# Side-chain swaps in a nanobody against an ASCH domain-containing protein

The target is an ASCH domain-containing protein: MNQKELIPNPEDRIMCVKVGKVKRENLYEMTRKYWKVDIIRARRATHVLAIVNGIVEEVYNPVDWKYTEDPKHIGRCEFLGVEDEHTTYIGKDVSAFYGKSQNPVKYINM

The starting nanobody, numbered sequentially along its chain, is: QVQLQESGGGLVQAGGSLRLSCAASGSITSIYRAGWYRQAPGKQREFVAISTTNLTFYAGSVKGRFTISRDNAKNTVYLQMNSLEPEDTAVYYCNVLAGGGFYWGQGTQVTVSA

The predicted pose of the binder on its target:
């Protein structure tokens, strides 16, 4: 049995983002910005999963999305969120959901 | 099909209170997340308050003054707004994630005069 594979709750609207190959000191700041995403779709997310080396390192509950106001990142989006203290997703493997995709952003149930 | 209708907006003097309502019409099964957002002229829509089973969270600028609640029997979400300030002036939108869908209301104007 593969107990490490992510098994999504059907009610969760999940956005996975690849934030690098090695965990960074300020994971929230790396996870929340600057993404080229459809903001209408992104606002539907209940969970944002920070992915490091195919593994869920942390889970955030986004409460707001906006276009960044920094001119160097025109058209990119960022979210405001909080850590999900009730999650069971930390440590789960999401590699199967990405497959061979080059896109750092992957949606589940959305 | 679900439609959301906000009401309770209007003109109020600084320091006053308003209660916004967001009533769902049509069939709605379960509300997983309810939220309020606002948009002032020339600005992006911003977060005000959100309520789920495990989380009630407020924007820092409204914490302690605004309270989100809901009446599941009436399929209605509320925002009680106390101690209103001119900076609270905006169109307020409710947002509901429920069984089968993700819904926005059309907005209600709140104007707070000095």
């Amino acid at each position: 049995m593969n107990q490490k594979e992510l098994i999504p709750n059907p009610e969760d609207r999940i956005m996975c983002v690849k934030v690098g190959k090695v965990k960074r000191e300020n994971l929230y700041e790396m996870t929340r910005k600057y993404w080229k995403v459809d903001i209408i779709r992104a606002r539907r997310a209940t969970h944002v999963l920070a992915i490091v080396n195919g593994i869920v390192e942390e889970v955030y509950n986004p409460v707001d999305w906006k276009y960044t106001e920094d001119p160097k990142h025109i058209g990119r989006c960022e979210f405001l969120g909080v850590e999900d203290e009730h999650t069971t997703y930390i440590g789960k493997d999401v590699s199967a959901f990405y497959g061979k995709s080059q896109n750092p952003v992957k949606y589940i149930n959305m | 099909q679900v439609q959301l209708q906000e009401s309770g907006g209007g003109l109020v003097q600084a320091g006053g209170s308003l209660r916004l309502s967001c009533a769902a019409s049509g069939s709605i099964t379960s509300i997983y997340r309810a939220g309020w957002y606002r948009q002032a002229p020339g600005k992006q829509r911003e977060f005000v308050a959100i309520s789920t089973t495990n989380l009630t969270f407020y924007a820092g600028s409204v914490k302690g003054r605004f309270t989100i609640s809901r009446d599941n029997a009436k399929n209605t979400v509320y925002l009680q707004m106390n101690s209103l300030e001119p900076e609270d002036t905006a169109v307020y939108y409710c947002n509901v994630l429920a069984g089968g869908g993700f819904y926005w209301g059309q907005g209600t104007q709140v104007t707070v005069s000095a």

All structures and effects on binding described here are computed, and none has been tested by experiment.

## Trial 1

The starting design is the first reference. Its CDR3 residue Phe102, which lies against the target's Arg43 and Arg44, is swapped to His. The variant is predicted to bind much more weakly, with no reliable placement on the target. The smaller, more polar ring may cover the arginine side chains less well.

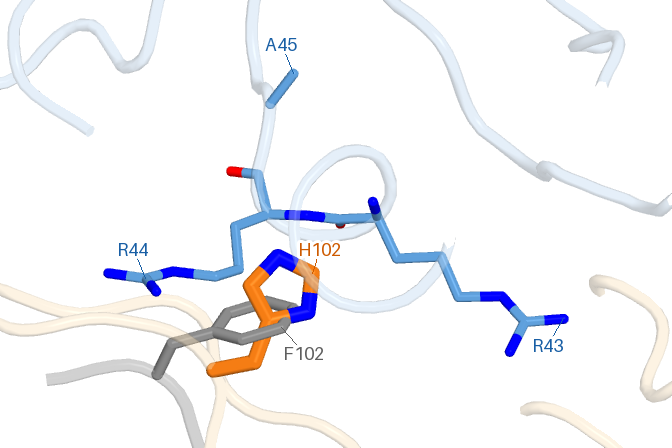
Phe102 to His, overlaid on the reference pose near target Arg43, Arg44 and Ala45, with the old side chain gray, the new one orange and target residues blue. In every panel, a dashed line is a polar contact in that particular model; the description keeps to bonds found in a majority of the models.

## Trial 2

Two swaps come together: Tyr32 to Arg in CDR1 and Leu97 to Ser in CDR3. Tyr32 rests on the target's Glu11, while Leu97 grazes its Arg13 and Thr46. By the model, this variant is far less likely to bind. No dependable pose emerges, although arginine might seem a natural partner for Glu11. Either swap could be responsible.

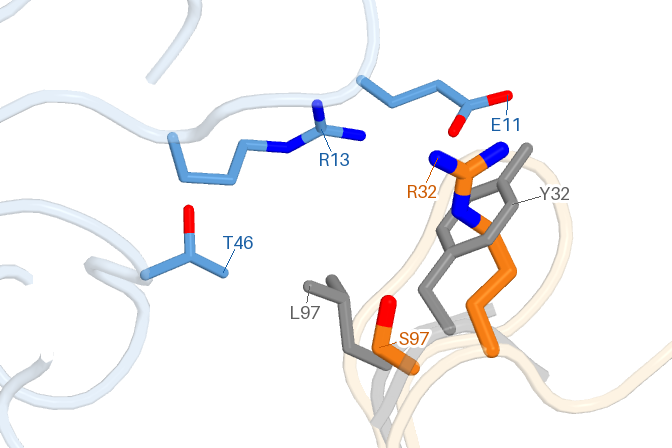
Tyr32 to Arg and Leu97 to Ser, overlaid on the reference pose near target Glu11, Arg13 and Thr46.

## Trial 3

This trial combines Tyr32 to Asn, Asn54 to Gly in CDR2, and Phe102 to Asn. The old residues touch the target at Glu11, His86 and the Arg43–Arg44 pair, respectively. The combination is predicted to weaken binding greatly, and its pose is uncertain. Shrinking three contacting side chains at once may remove too much surface.

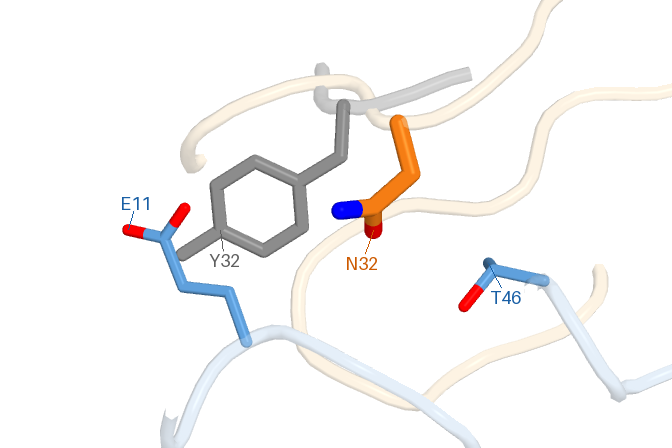
Tyr32 to Asn, with target Glu11 and Thr46.

## Trial 4

Arg33 in CDR1, which hydrogen-bonds to the backbone of the target's Arg43 and Ala45, becomes Ile. Much weaker binding is predicted, and the model cannot settle on an arrangement. Isoleucine has neither arginine's reach nor its side-chain donors, so those backbone groups probably lose their partner.

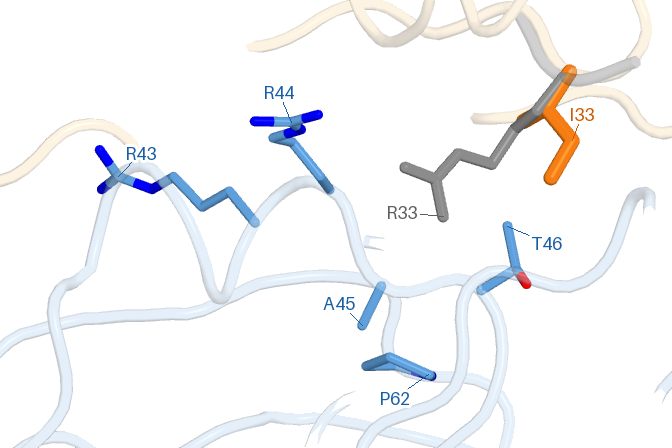
Arg33 to Ile, overlaid on the reference pose near target Arg43, Ala45 and Pro62.

## Trial 5

The swaps are Tyr32 to Arg, Leu97 to Ala and Phe102 to Pro. They affect the ring on the target's Glu11, the light touch on Arg13 and Thr46, and the ring on Arg43 and Arg44. The model makes this variant far less likely to bind and gives no trustworthy pose. Lost packing or proline's backbone restraint could each contribute.

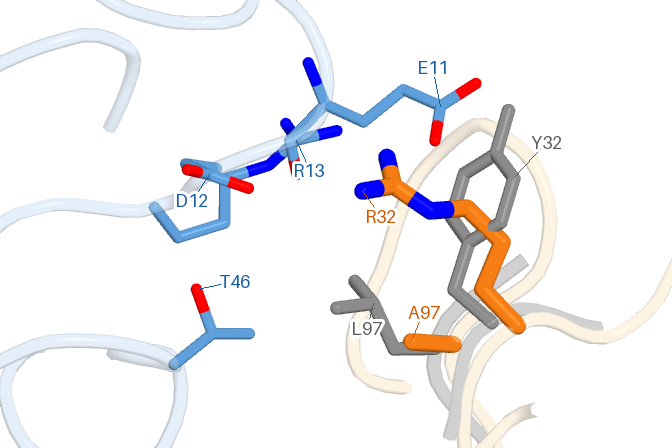
Tyr32 to Arg and Leu97 to Ala, overlaid on the reference pose near target Glu11, Arg13 and Thr46.

## Trial 6

Phe102, the ring beside the target's Arg43 and Arg44, is swapped to Gly. This is predicted to weaken binding sharply, leaving the placement unresolved. Glycine offers the arginines no side chain and may also loosen CDR3.

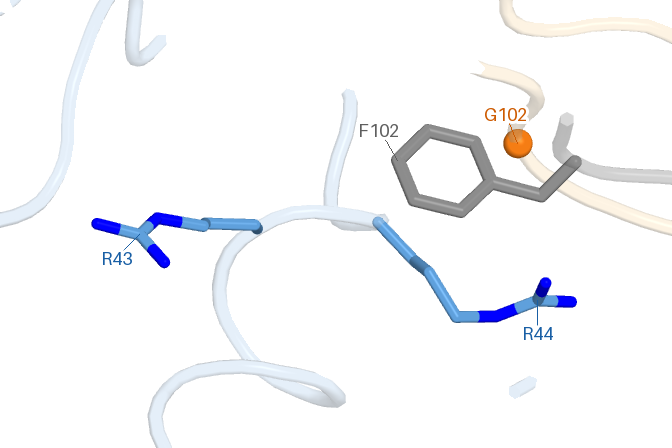
Phe102 to Gly, with target Arg43 and Arg44.

## Trial 7

Tyr32 to Arg is paired with Phe102 to Tyr, changing the residues that meet the target's Glu11 and its Arg43 and Arg44. The variant is predicted to bind far more weakly and has no convincing pose. Arg32 is common to three such results, which makes it suspect, but it is never tested alone.

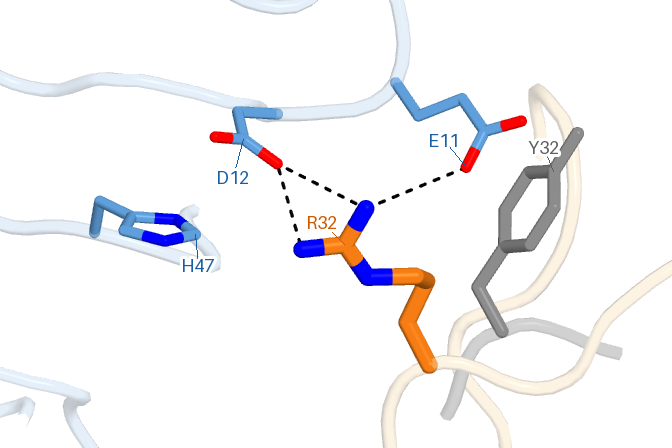
Tyr32 to Arg, with target Glu11, Asp12 and His47.

## Trial 8

Thr53 in CDR2, which has no lasting contact with the target, becomes Lys. The swap is predicted to strengthen binding, and the variant becomes the reference. Lys53 makes no consistent contact either, so the contacts do not explain the gain.

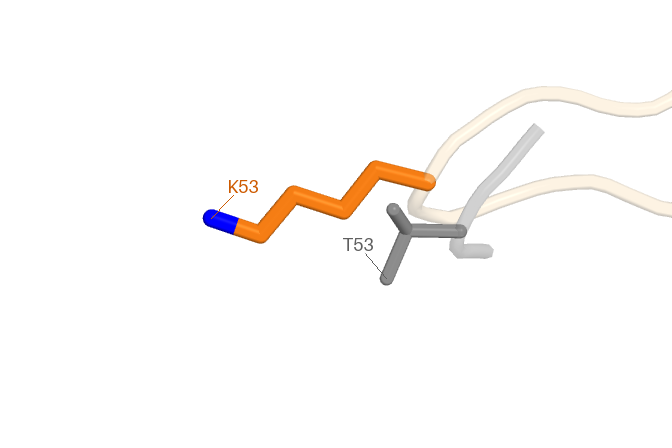
Thr53 to Lys, with no target residue near enough to be drawn.

## Trial 9

Phe57 in CDR2 sits on the target's Val63 and Val82 and is swapped to Trp. By the model, binding becomes much less likely, and no reliable pose is found. The two valines may form a hydrophobic patch that accommodates a phenyl ring but not the larger indole.

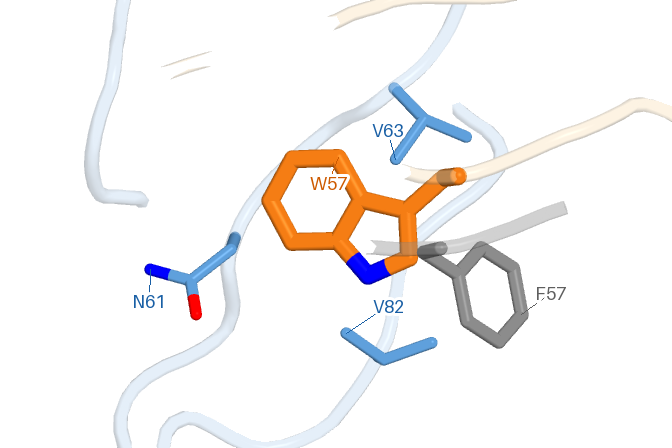
Phe57 to Trp, with target Asn61, Val63 and Val82.

## Trial 10

This trial makes three swaps: Tyr32 to Phe, Thr52 to Ile in CDR2, and Phe102 to Asn. In the reference, Tyr32 only brushes the target's Glu11 and Arg13, Thr52 has no regular partner, and Phe102 lies on Arg43 and Arg44. The variant is predicted to bind more tightly, and all three swaps enter the reference.

The nanobody shifts on the target. Phe32 packs against target Thr46, His47 and Asn61, Ile52 lightly touches Asn61, Val63 and Val82, and Asn102 grazes the two arginines. The binder's Arg33 trades its backbone partners, Arg43 and Ala45, for Pro62. Its Leu97 and Gly100 engage target Arg44, by packing and a backbone hydrogen bond respectively, while its Asn54 leaves His86.

The new seating may explain why the ring at 102 is now dispensable, though no single swap can be credited.

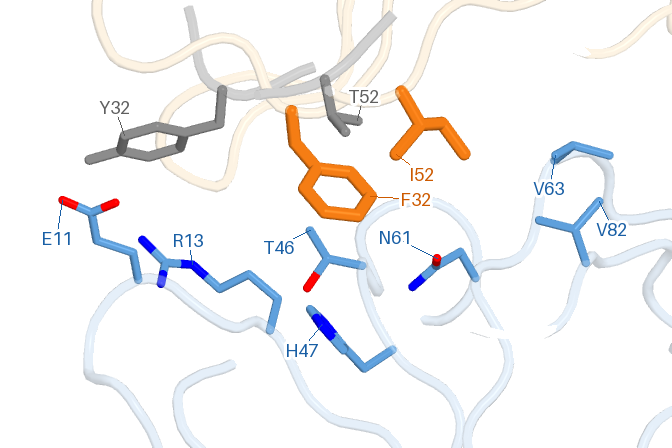
Tyr32 to Phe and Thr52 to Ile, with target Thr46, His47, Asn61, Val63 and Val82.

## Trial 11

Arg33 to His accompanies Leu97 to Trp. Arg33 bonds to the target's Pro62 backbone and lies along Val63, while Leu97 rests on Arg44 and Thr46. The pair is predicted to weaken binding severely, and the pose becomes uncertain. Histidine may fall short of the backbone, tryptophan may crowd its site, or both.

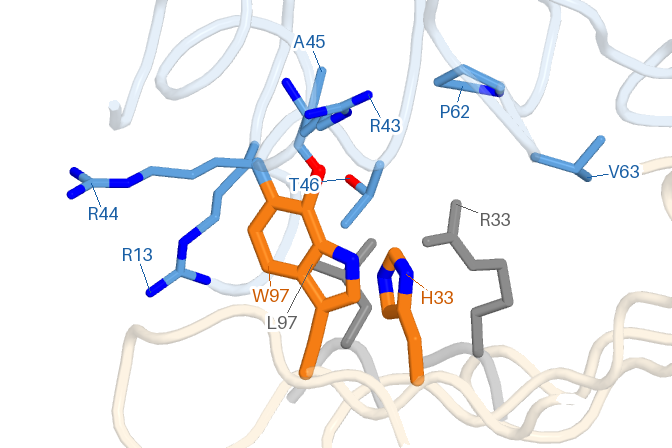
Arg33 to His and Leu97 to Trp, with target Arg44, Thr46, Pro62 and Val63.

## Trial 12

The swaps are Ser30 to Asn and Phe32 to Tyr in CDR1, and Gly100 to Ser in CDR3. Ser30 skims the target's Glu11, Phe32 covers Thr46, His47 and Asn61, and Gly100 makes a backbone hydrogen bond with Arg44. Weaker binding is predicted.

Tyr32 keeps its packing on Thr46 and hydrogen-bonds to that residue's backbone and to Asn61, but leaves His47. The binder's Gln44 also gains a bond to the target's Tyr67 backbone. Asn30 has no stable contact, and Ser100 loses the Arg44 bond and just reaches Arg13. The added hydrogen bonds apparently do not repay these losses.

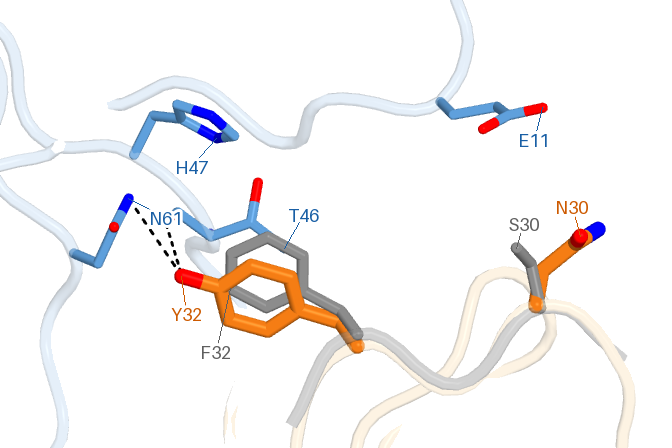
Ser30 to Asn and Phe32 to Tyr, with target Glu11, Thr46, His47 and Asn61.

## Trial 13

Leu55 in CDR2, in marginal contact with the target's Glu85, is swapped to Arg. By the model, the variant is more likely to bind, and it takes over as the reference. Arg55 lies along Glu85, forms a salt bridge with it and hydrogen-bonds to the backbone of Glu83. A long cationic side chain seems well matched to this acidic stretch.

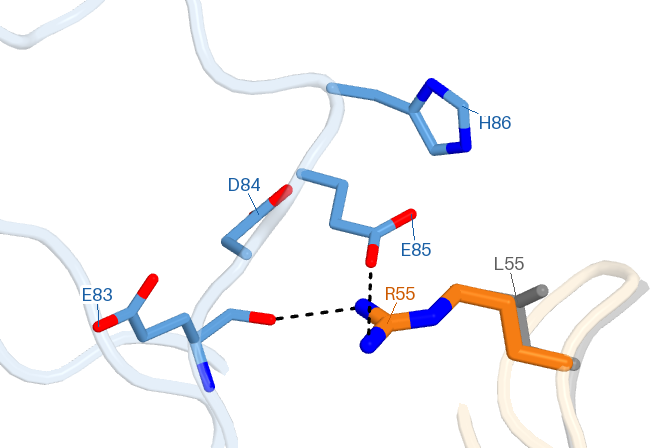
Leu55 to Arg, with target Glu83, Asp84, Glu85 and His86.

## Trial 14

Phe32 to Ile is combined with Gly99 to Gln in CDR3. Phe32 contacts the target's Thr46, His47 and Asn61, and Gly99 brushes Arg13. The variant is predicted to bind much more weakly.

The pose moves, with Ile32 only grazing Glu11 and Thr46, and Gln99 still just touching Arg13. The binder's Arg33 leaves Val63 and regains the Arg43 and Ala45 backbone. Its Arg55 gains a salt bridge to Asp84 but stops packing on Glu85, and its Phe47 loses Leu80. The ring at 32 may help hold the reference seating, although Gln99 could also disturb it.

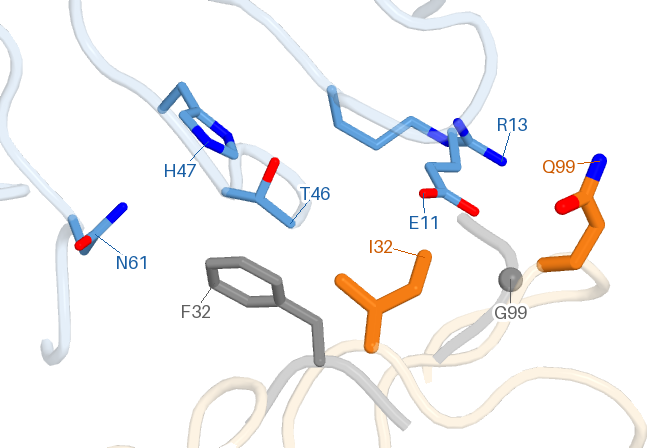
Phe32 to Ile and Gly99 to Gln, with target Glu11, Arg13, Thr46, His47 and Asn61.

## Trial 15

Ile50 in CDR2, which sits against the target's Val63, becomes Phe. This swap is predicted to weaken binding. Phe50 still touches Val63, but the binder's framework residue Phe47 no longer does. The larger ring probably displaces its neighbor from their shared partner.

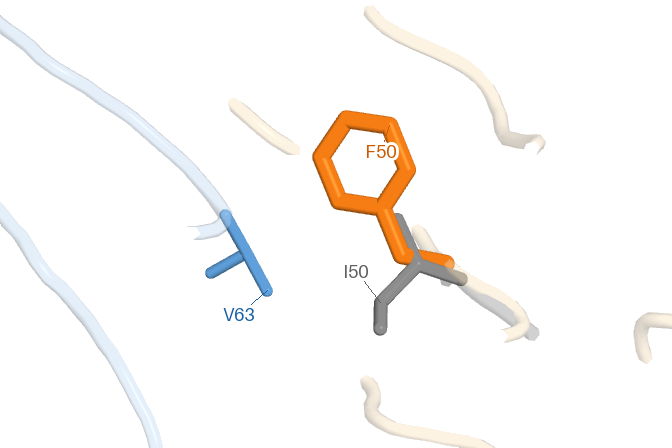
Ile50 to Phe, with target Val63.

## Trial 16

Arg55, which pairs with the target's Glu85 and bonds to the Glu83 backbone, is swapped to Tyr. The model rates the variant less likely to bind. Tyr55 gives up both partners and rests on target His86. The binder's Lys53 gains a salt bridge to Asp84 and its Ile52 packs on Asn61, while its Tyr37 stops packing on Asp64. As with leucine, a neutral side chain at 55 seems to serve the acidic patch less well.

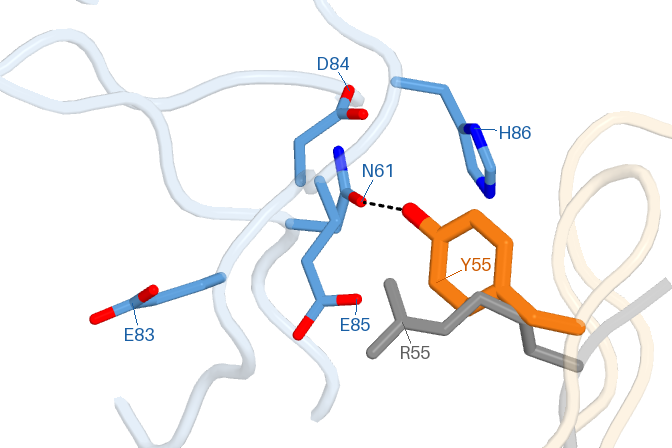
Arg55 to Tyr, with target Glu83, Asp84, Glu85 and His86.

## Trial 17

Ile52, lightly touching the target's Asn61, Val63 and Val82, becomes Pro. Far weaker binding is predicted, with no dependable pose. Such faint contacts hardly account for the loss, so proline may instead distort the CDR2 backbone.

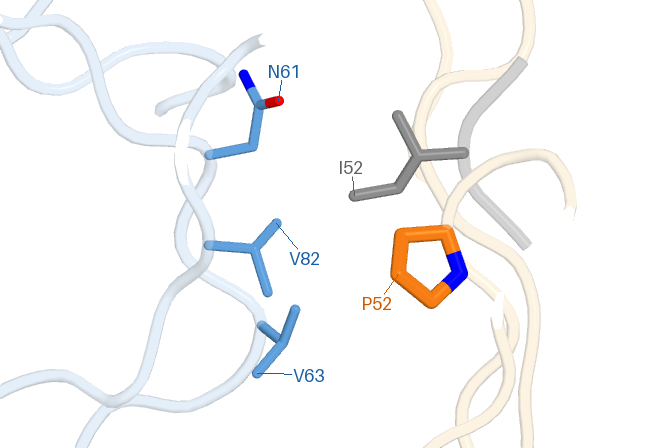
Ile52 to Pro, with target Asn61, Val63 and Val82.

## Trial 18

The swaps are Thr56 to Leu in CDR2 and Gly99 to Pro. Thr56 has no persistent target contact, and Gly99 skims the target's Arg13. Together they are predicted to strengthen binding, and both join the reference.

Leu56 has no steady partner either, but Pro99 packs against Glu11 and makes a backbone hydrogen bond with Arg13. The binder's Ser30 now bonds to Glu11, its Asn102 bonds to the Arg43 backbone, and its Gln44 rests on Tyr67, while its Arg33 stops packing on Val63. Proline may stiffen CDR3 in a useful shape, though its effect cannot be separated from that of Leu56.

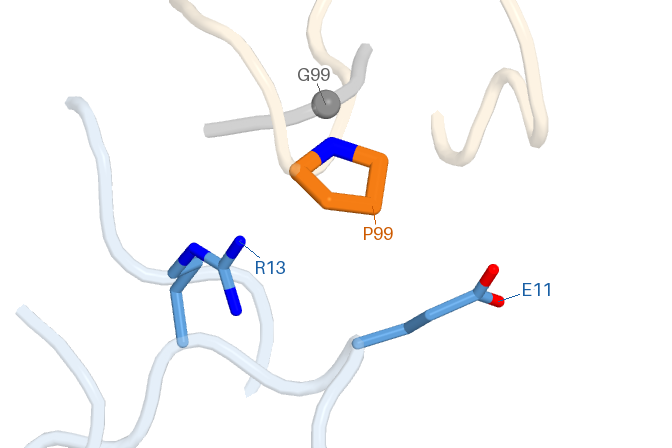
Gly99 to Pro, with target Glu11 and Arg13.

## Trial 19

Ser30 to Glu, Phe32 to Leu and Pro99 to Tyr come together. Ser30 bonds to the target's Glu11, Phe32 covers Thr46, His47 and Asn61, and Pro99 engages Glu11 and Arg13. By the model, the variant is far less likely to bind.

Glu30 only brushes Glu11, Leu32 keeps Thr46 alone, and Tyr99 merely grazes Arg13. The binder's Leu97 loses Thr46, its Asn102 loses the Arg43 bond, and its Arg33 again finds the Arg43 and Ala45 backbone. Repulsion between the glutamates, the missing phenyl ring and a looser CDR3 may all contribute.

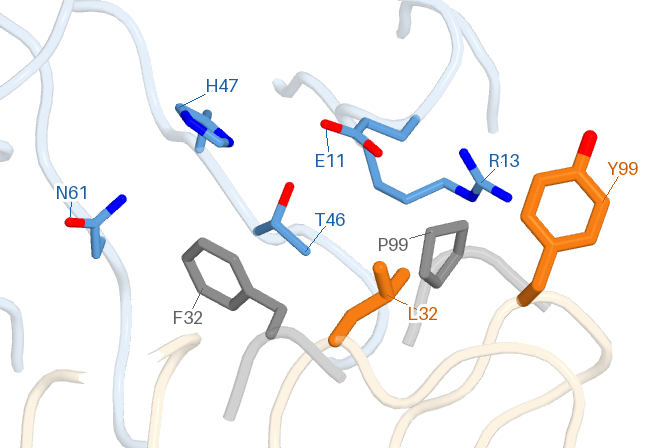
Phe32 to Leu and Pro99 to Tyr, with target Glu11, Arg13, Thr46, His47 and Asn61.

## What this target wants from a binder

The best design comes from trial 18 and carries Phe32, Ile52, Lys53, Arg55, Leu56, Pro99 and Asn102. It is predicted to bind far more tightly than the starting nanobody, with a confidently modeled interface.

Its sequence is: QVQLQESGGGLVQAGGSLRLSCAASGSITSIFRAGWYRQAPGKQREFVAISIKNRLFYAGSVKGRFTISRDNAKNTVYLQMNSLEPEDTAVYYCNVLAPGGNYWGQGTQVTVSA

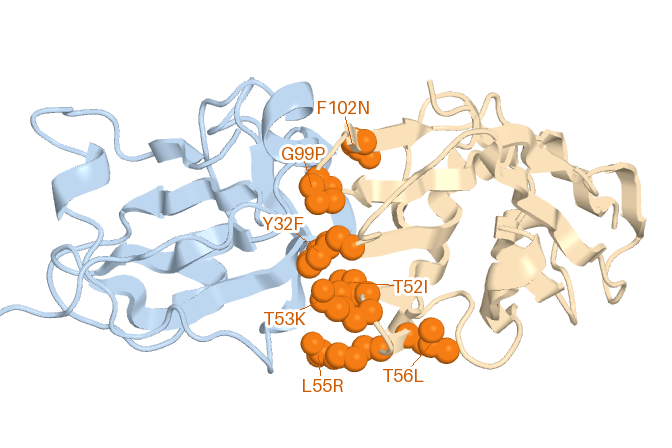
The final complex, with the target pale blue, the binder pale orange and the side chains that differ from the start as orange spheres.

The predictions favor well-fitted hydrophobic side chains at the center: the binder's Phe47 and Ile50 on target Val63, Phe57 on Val82, and Phe32 on Thr46, His47 and Asn61. Hydrogen bonds to the target's backbone accompany them, from Arg33 to Pro62, Tyr37 to Val63 and Gln44 to Tyr67. The framework positions are never varied, so their contribution is inferred from contacts alone.

At the edges, the model favors arginine at 55 for the target's Glu83 and Glu85, and a small hydrogen-bonding residue at 30 for Glu11. In CDR3, Leu97 covers target Arg44 and Thr46, Pro99 meets Glu11 and Arg13, and Asn102 bonds to the Arg43 backbone, although these residues are supported only in combination. The binder's Arg45 remains close to the target's Arg43, a possible source of repulsion.

The predictions argue against larger rings at 50 and 57, proline at 52, replacing Arg33 or Arg55, and lone swaps of Phe102 to His or Gly in the starting design. Variants with arginine or an aliphatic side chain at 32 also fare poorly in the model, though always alongside other swaps.